Researcher: The target is Endonuclease V from Burkholderiales, possibly just one domain of it, and the starting design is a 74-residue minibinder.

Target: MILITDVCYSGDSACAAGVIFESWESNVVIERLTAKVDGLTSYIPGKFYLRELPCILELLKHVEYPLECIVVDGYVTLGADERPGLGMRLWQHLDGKVPVIGVAKTKFLGTPEDAEILRGDSSKPLFVTAAGIDLESAKNNIIKMSGKFRIPDLIKAADRLSRDPADL

Starting design: DEEEMIEILVELIETVLELYSKGRFSGGLSRSEVIQTLFQALEAIVSKDYIEAYDILMELIMLYDRFRDDDDEQ

Modelled complex:
Amino acid sequence: MILITDVCYSGDSACAAGVIFESWESNVVIERLTAKVDGLTSYIPGKFYLRELPCILELLKHVEYPLECIVVDGYVTLGADERPGLGMRLWQHLDGKVPVIGVAKTKFLGTPEDAEILRGDSSKPLFVTAAGIDLESAKNNIIKMSGKFRIPDLIKAADRLSRDPADL
Amino acid sequence: DEEEMIEILVELIETVLELYSKGRFSGGLSRSEVIQTLFQALEAIVSKDYIEAYDILMELIMLYDRFRDDDDEQ
């Protein structure tokens, strides 16, 4: 099973959302999950992962499938120096047992060109980073996801679910 | 090069200010928290901690991009 995660914030609370599906090419959602997280910690500039990682971990408590991969919004590694991003923090917290792919919409300074992918007719790339899976495999998995635009359909679905969980 | 890094940071500051005027920051950040964060980035620049300043400013920009509805309409 593959899990796509996204988190939407409102005040000092968050809704973590998960979309579970079987194969990278599929547009069929097996399960939709949400978890509300209250009492977010104070924001520390440059360390936003301190807010988001607990939200994703709370969501993971509800996952009853063996996961082969988790997709996060953002970076696993930041820049050319491979500084840890949200995805690396998640991968390490899970003891490296589940591969993590990060899909980011905005280029971080020093991100290698081989992190870039193009989808649909868009000339604007996505930026793929990974831990526990080789980068070319991670890129190919994101490229082949269902959808005809820059952002894969099920990544959009996770975003929508995080914003409007009552629309299950 | 220091001069090039400062030029990049100025562009990021301008971007953060534009996004602030639109009122579209995420992550549970209040408007005062965004401004306080911007001051921390400026303090880092004064101390010549340019990588820290970049990381702070870039984090704010990426938080804005996560809320945008324009997912590249092609």

How does the binder sit?

Modeller: Its third helix runs across the target's Tyr43 to Phe48 stretch and the loop from Thr106 to Leu109. Its second helix and the preceding loop meet target Tyr43, Pro45 and Arg51, and its tail reaches target Phe149 and Ile151. All structures and binding effects here come from a prediction model, not from measurement. Each step is compared with the parent sequence, the best design so far.

Researcher: Take Ile51 to Leu, Asp65 to Glu and Asp72 to Glu. Ile51 grazes target Arg83, Asp65 hydrogen bonds to target Thr106, and Asp72 has no regular partner.

Modeller: Predicted binding is essentially unchanged, so the parent stays. Glu65 keeps the hydrogen bond, while Leu51 and Glu72 make no lasting contact. The substitutions preserve side-chain chemistry, which probably explains the tolerance.

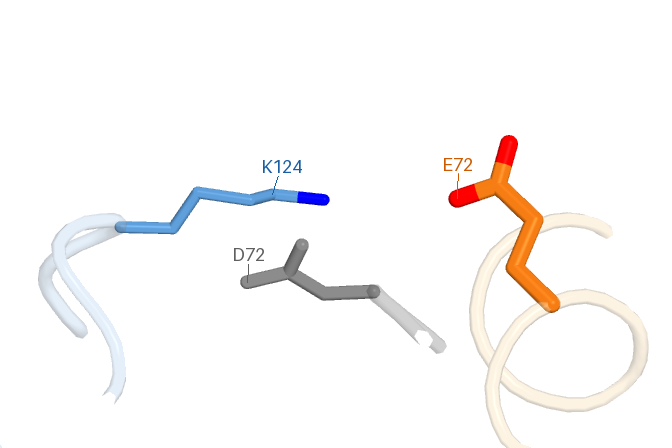
Asp72 to Glu near target Lys124, with the old binder laid onto the new pose, the old side chain gray, the new one orange and target residues blue. Dashes in these pictures mark polar contacts in a single prediction; the text counts only contacts that most of the models share.

Researcher: What about Leu29 to Gln, Ile51 to Leu and Phe67 to Val? Leu29 rests on target Tyr43, and the other two brush target Arg83 and Arg163, respectively.

Modeller: Again, little difference is predicted, and they aren't kept. Gln29 still lies against Tyr43, Leu51 settles on Arg83, and Val67 remains marginal. Binder Glu33 trades its salt bridge with target Arg51 for contact with Tyr43, so gains and losses may cancel.

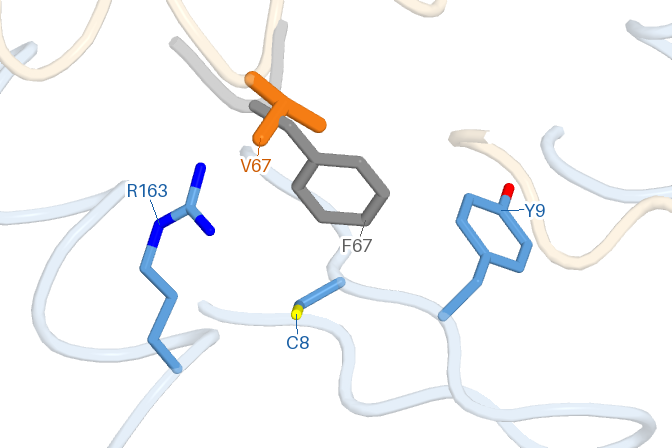
Phe67 to Val, with target Cys8, Tyr9 and Arg163.

Researcher: Next are Ser26 to Thr, Tyr54 to Ser and Glu59 to Leu. Ser26 skims target Tyr9, and Tyr54 lies on target Phe108 and Leu109. Glu59 hydrogen bonds to target Tyr43 and the backbone from Gly46 to Phe48.

Modeller: These are predicted to impair binding severely, and no reliable placement emerges. Leucine cannot accept the hydrogen bonds that glutamate takes from that backbone, and serine lacks tyrosine's broad ring. Either loss could be responsible.

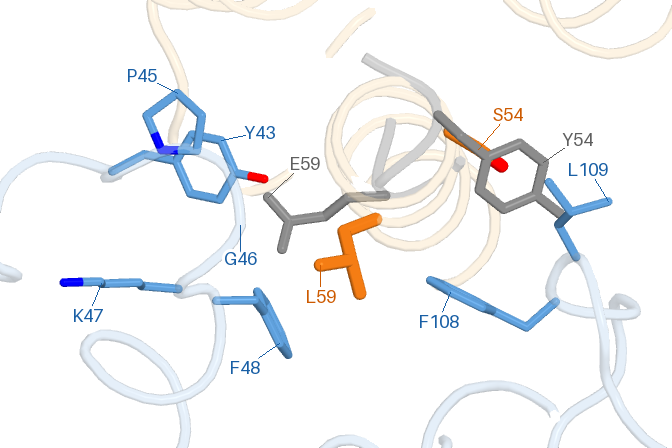
Glu59 to Leu and Tyr54 to Ser, with target Tyr43, Pro45 to Phe48, Phe108 and Leu109.

Researcher: And Thr37 to Ser, Leu63 to Phe and Gln74 to Leu? Thr37 touches target Tyr43 and Pro45, Leu63 meets target Phe48, and Gln74 reaches target Phe149 and the Ser122 backbone.

Modeller: The set is predicted to weaken binding. Phe63 adds contact with Tyr43, but Ser37 retains only Pro45 and Leu74 loses both partners. Removing threonine's methyl group and glutamine's amide may cost more than the new ring supplies.

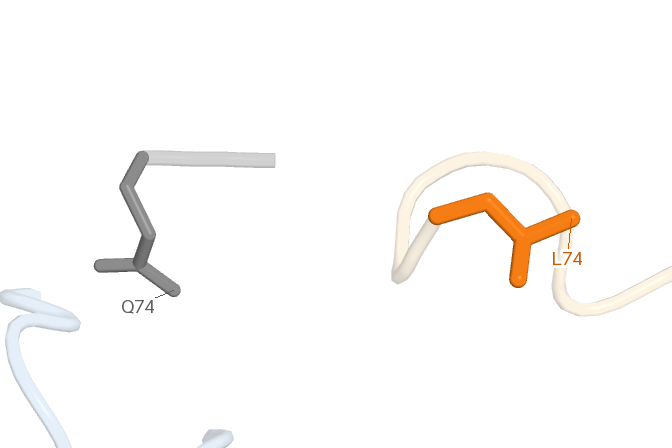
Gln74 to Leu, with the old binder laid onto the new pose and no target residue close enough to draw.

Researcher: Consider Gln40 to Tyr, Glu59 to Asp and Arg66 to Gln. Gln40 sits on target Pro45, and Glu59 holds the loop around target Gly46. Arg66 forms salt bridges with target Asp6, Glu52 and Asp73.

Modeller: Together they are predicted to impair binding. Tyr40 and Asp59 preserve the old contacts, whereas Gln66 loses the salt bridges. Leaving that acidic cluster without a positive partner is the likeliest cause, though it isn't isolated.

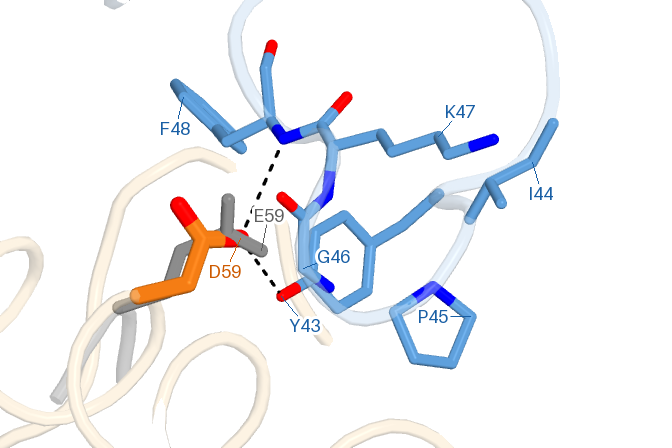
Glu59 to Asp, with target Tyr43 through Phe48.

Researcher: Suppose Glu59 to Asp comes with Ile56 to Phe and Arg66 to Asn. Ile56 also rests on target Pro45.

Modeller: That combination is predicted to weaken binding sharply. Phe56 stays on Pro45, but Asp59 loses its hydrogen bond to the target's Lys47 backbone, and Asn66 is out of contact with the acids. Shorter side chains at both polar sites probably loosen the helix's hold.

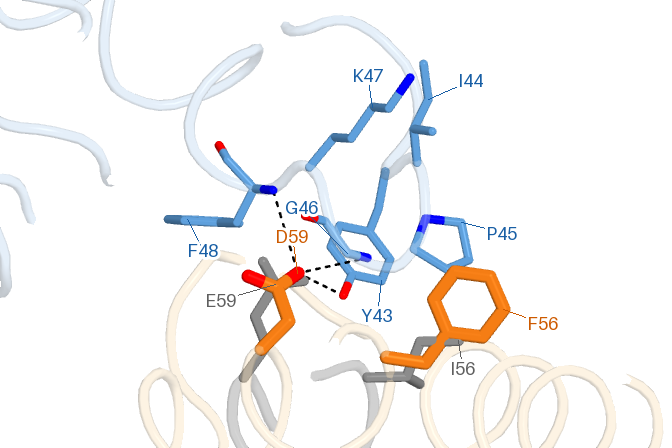
Glu59 to Asp and Ile56 to Phe, with target Tyr43 through Phe48.

Researcher: What does Leu29 to Tyr do alone, where leucine leans on target Tyr43?

Modeller: It is predicted to impair binding. Tyr29 still meets Tyr43, but binder Thr37 no longer does, and binder Gly27 loses its backbone hydrogen bond to target Arg51. Since glutamine seemed tolerated here, the bulky ring may be displacing its neighbours.

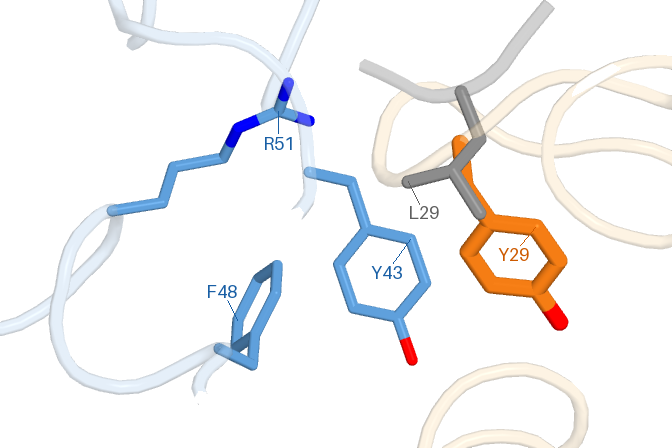
Leu29 to Tyr, with target Tyr43, Phe48 and Arg51.

Researcher: And Thr37 to Leu, at the position touching target Tyr43 and Pro45?

Modeller: This one substitution is predicted to weaken binding drastically, leaving no dependable model of the complex. Leucine would ordinarily suit those rings, so I suspect the space is too tight for it.

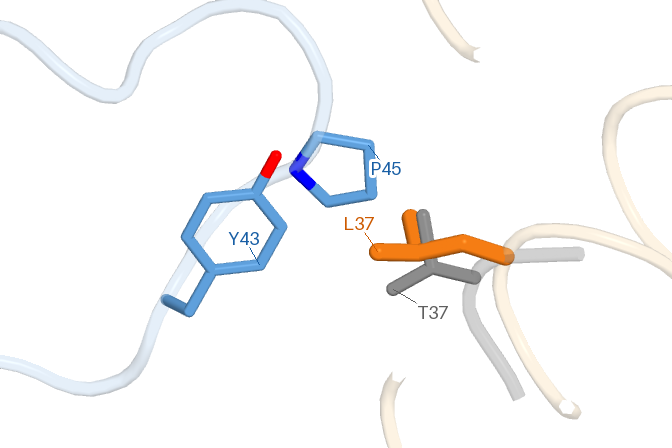
Thr37 to Leu, with target Tyr43 and Pro45.

Researcher: Then Thr37 to Asp, with Ser26 to Ile and Asp71 to Gln. Ser26 is at the fringe, while Asp71 pairs with target Lys105 and touches target Ile151.

Modeller: The three are predicted to impair binding. Asp37 gains a hydrogen bond to target Tyr43, but Ile26 and Gln71 have no stable partners, and binder Glu59 loses its bond to the target's Gly46 backbone. An acid so near Glu59 may disturb it, and the missing Lys105 salt bridge could also matter.

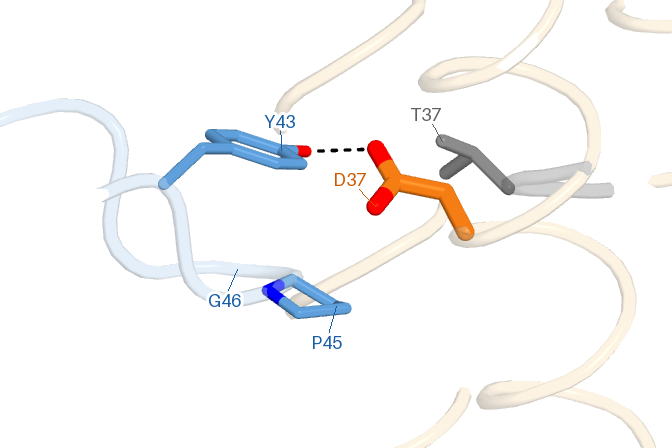
Thr37 to Asp, with target Tyr43, Pro45 and Gly46.

Researcher: How about Met58 to Asn? The methionine lies across target Thr106 and Phe108.

Modeller: Predicted binding stays about level, and the parent is retained. Asn58 touches Phe108 and hydrogen bonds to the target's Leu109 backbone, while binder Tyr54 leaves Phe108 and binder Asp65 loses its bond to Thr106. It looks like an even exchange.

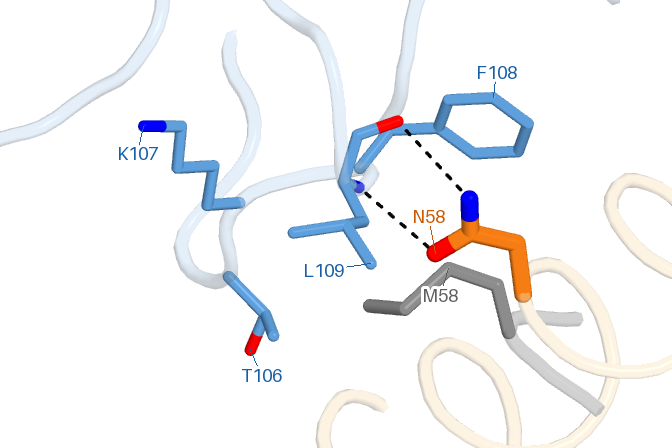
Met58 to Asn, with target Thr106 through Leu109.

Researcher: Now Gly28 to Asn, Arg66 to Gln and Phe67 to Leu. Gly28's backbone hydrogen bonds to target Arg51, Arg66 engages the acidic cluster, and Phe67 grazes target Arg163.

Modeller: These are predicted to weaken binding. Asn28 makes only glancing contacts, the binder's loop loses its backbone bonds to Arg51, and Leu67 has no partner. Gln66 again forfeits the salt bridges, which probably contributes.

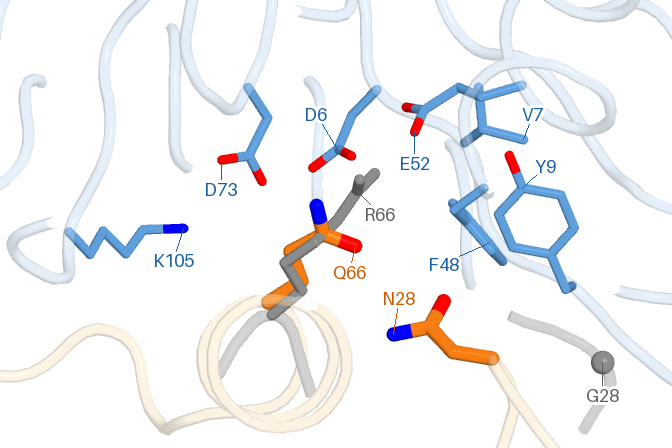
Arg66 to Gln and Gly28 to Asn, with target Asp6, Tyr9, Phe48, Glu52 and Asp73.

Researcher: What about Gly28 to Ile alone, at that same backbone link to target Arg51?

Modeller: It is predicted to improve binding, and it enters the parent sequence. Ile28 keeps the bond, while binder Gly27 switches from Arg51 to the target's Gly11 backbone. Binder Arg66 adds a bond to the target's Val7 backbone. Isoleucine makes no firm side-chain contact, so it may work by restricting a flexible loop to a useful shape.

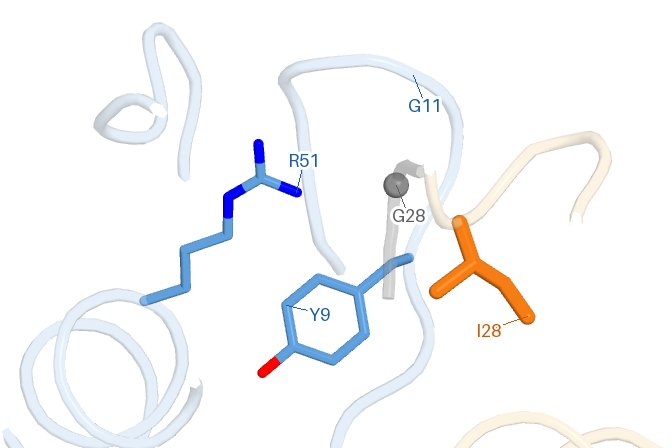
Gly28 to Ile, with target Tyr9, Gly11 and Arg51.

Researcher: On that parent, take Ile51 to Asp, Asp55 to Phe and Glu73 to Asp. Ile51 touches target Arg83, Asp55 forms a salt bridge with it, and Glu73 is unengaged.

Modeller: The trio is predicted to strengthen binding, and all are carried forward. Phe55 nestles among target Gly46, Leu78, Arg83 and Phe108, while binder Glu52 takes over the salt bridge. Binder Asp73 reaches target Ile151. Covering the largely nonpolar patch plausibly outweighs putting binder Asp51 near target Asp81, a like charge, though the credit can't be divided.

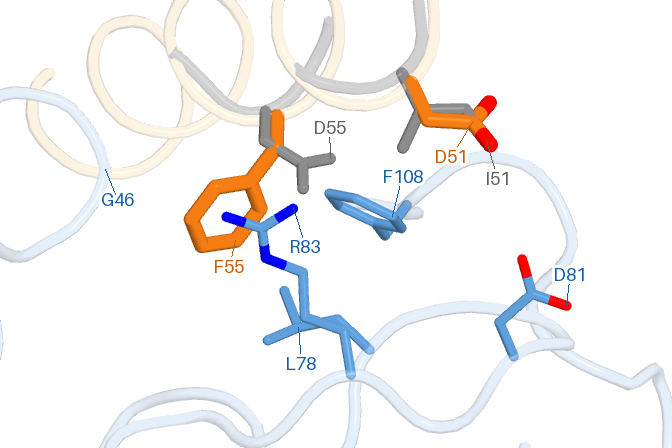
Asp55 to Phe and Ile51 to Asp, with target Gly46, Leu78, Asp81, Arg83 and Phe108.

Researcher: Next, Gln40 to Val, Val46 to Lys and Asp65 to Asn. Gln40 meets target Pro45, Val46 has no regular contact, and Asp65 bonds to target Thr106.

Modeller: This step is predicted to improve binding, giving a new parent. Val40 and Asn65 keep the same partners, Lys46 has none, and binder Thr37 regains the contact with target Tyr43 that lapsed when Ile28 arrived. Valine may suit proline's nonpolar ring, but the contacts don't clearly explain the gain.

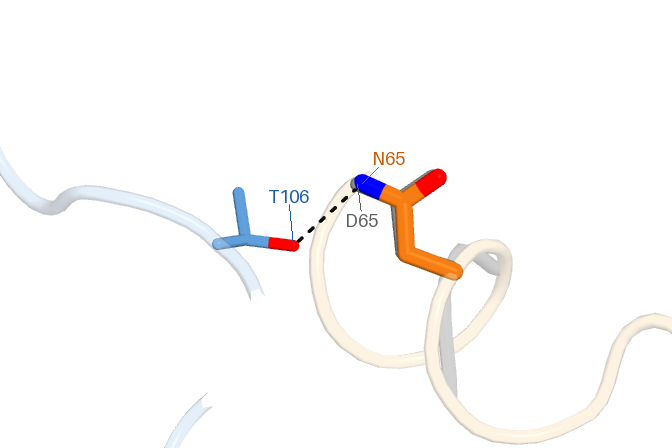
Asp65 to Asn, with target Thr106.

Researcher: What of Ile56 to Asn, Asn65 to His and Arg66 to Trp? Their present partners on the target are Pro45, Thr106 and the acidic cluster, respectively.

Modeller: They are predicted to impair binding heavily. Asn56 exchanges Pro45 for a bond to the target's Gly46 backbone, and His65 loses its hydrogen bond. Trp66 lies against target Asp73 without any salt bridge, suggesting that bulk cannot replace charge. The parent stands.

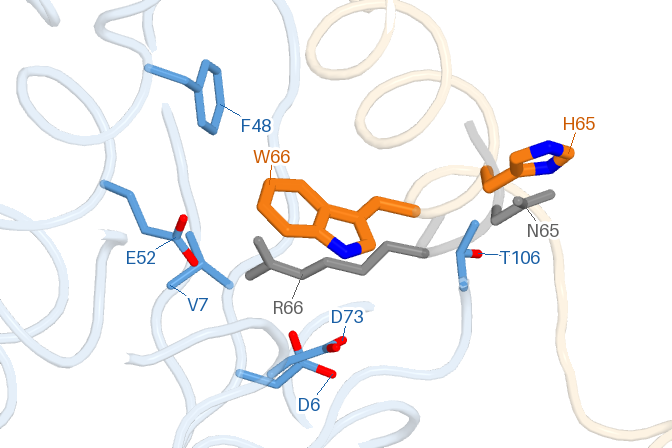
Arg66 to Trp and Asn65 to His, with target Asp6, Glu52, Asp73 and Thr106.

Researcher: And Gln36 to His, where glutamine has no lasting target contact?

Modeller: No real change in binding is predicted, so it isn't adopted. His36 reaches target Pro45, but several binder residues already surround that ring, and another may add little.

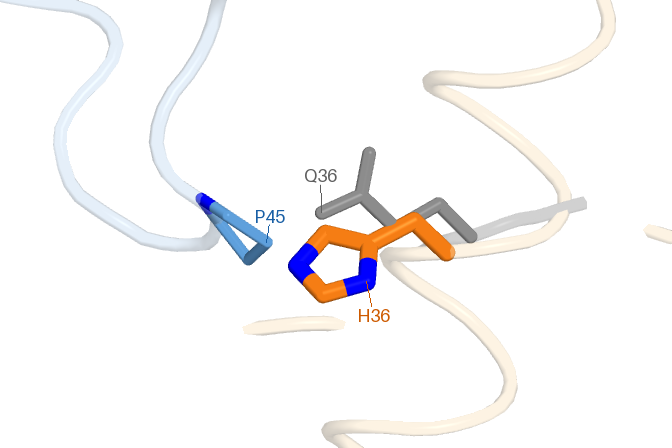
Gln36 to His, with target Pro45.

Researcher: Consider Phe55 to Ala, Leu63 to Ile and Tyr64 to Arg. Phe55 covers the patch by target Leu78, Leu63 touches target Phe48, and Tyr64 has no steady partner.

Modeller: Binding is predicted to weaken. Ile63 keeps Phe48 and Arg64 is unengaged, but Ala55 loses target Gly46 and Leu78, and binder Met62 also leaves Leu78. Uncovering that patch is a plausible cost, though the other substitutions may share the blame.

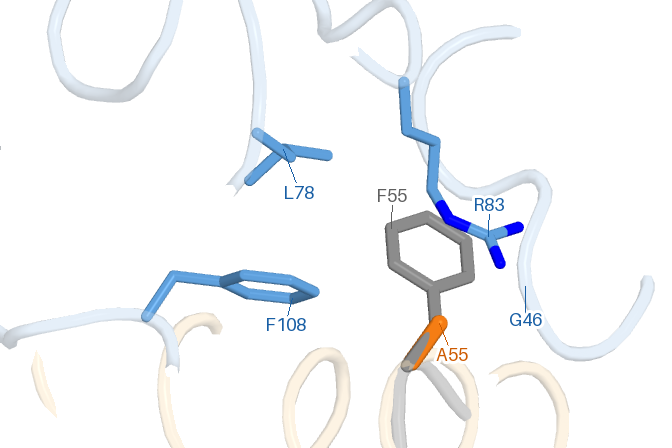
Phe55 to Ala, with target Gly46, Leu78, Arg83 and Phe108.

Researcher: What about Tyr64 to Lys alone, at that same unpartnered position?

Modeller: It is predicted to impair binding. Lys64 makes no steady contact either, yet binder Ile56, Met62 and Arg66 lose packing against target Pro45, Leu78 and Asp73, respectively. Tyrosine may help position the third helix within the binder, so Arg64 could have mattered in the previous step too.

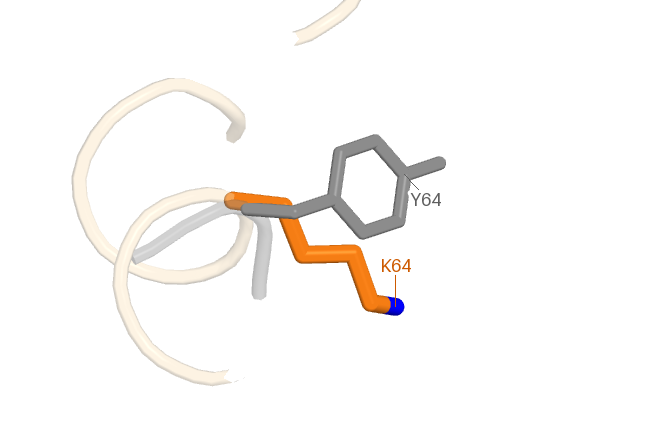
Tyr64 to Lys, with no target residue close enough to draw.

Researcher: Which design comes out best overall?

Modeller: The one carrying Ile28, Val40, Lys46, Asp51, Phe55, Asn65 and Asp73. It is predicted to bind far more strongly than the start, with a confidently modelled interface.

Final design: DEEEMIEILVELIETVLELYSKGRFSGILSRSEVIQTLFVALEAIKSKDYDEAYFILMELIMLYNRFRDDDDDQ

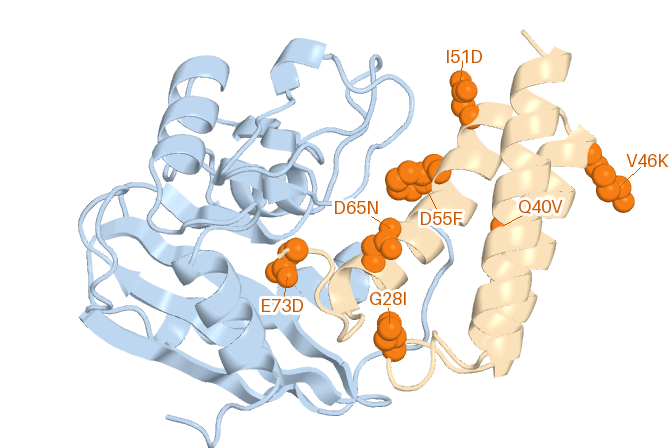
The whole final complex, with the target pale blue, the binder pale orange and side chains that differ from the start as orange spheres.

Researcher: So what does this target want from a binder?

Modeller: The predictions favor two charged anchors on the binder's third helix: arginine at 66 for target Asp6, Glu52 and Asp73, and glutamate at 59 for the target's Gly46 to Phe48 backbone. They also favor aromatic rings at binder positions 54 and 55, covering target Leu78, Phe108 and Leu109, and a hydrogen-bonding side chain at 65 for target Thr106. That evidence comes from grouped substitutions, so each individual role is inferred.

Around target Tyr43 and Pro45, they favor modest side chains, such as binder Leu29, Thr37, Val40 and Ile56. Single substitutions support isoleucine at 28 and keeping tyrosine at 64, both probably for the binder's own shape. They argue against a ring at 29, leucine at 37 and lysine at 64, and every step that removes the charge at 66 is predicted to weaken binding.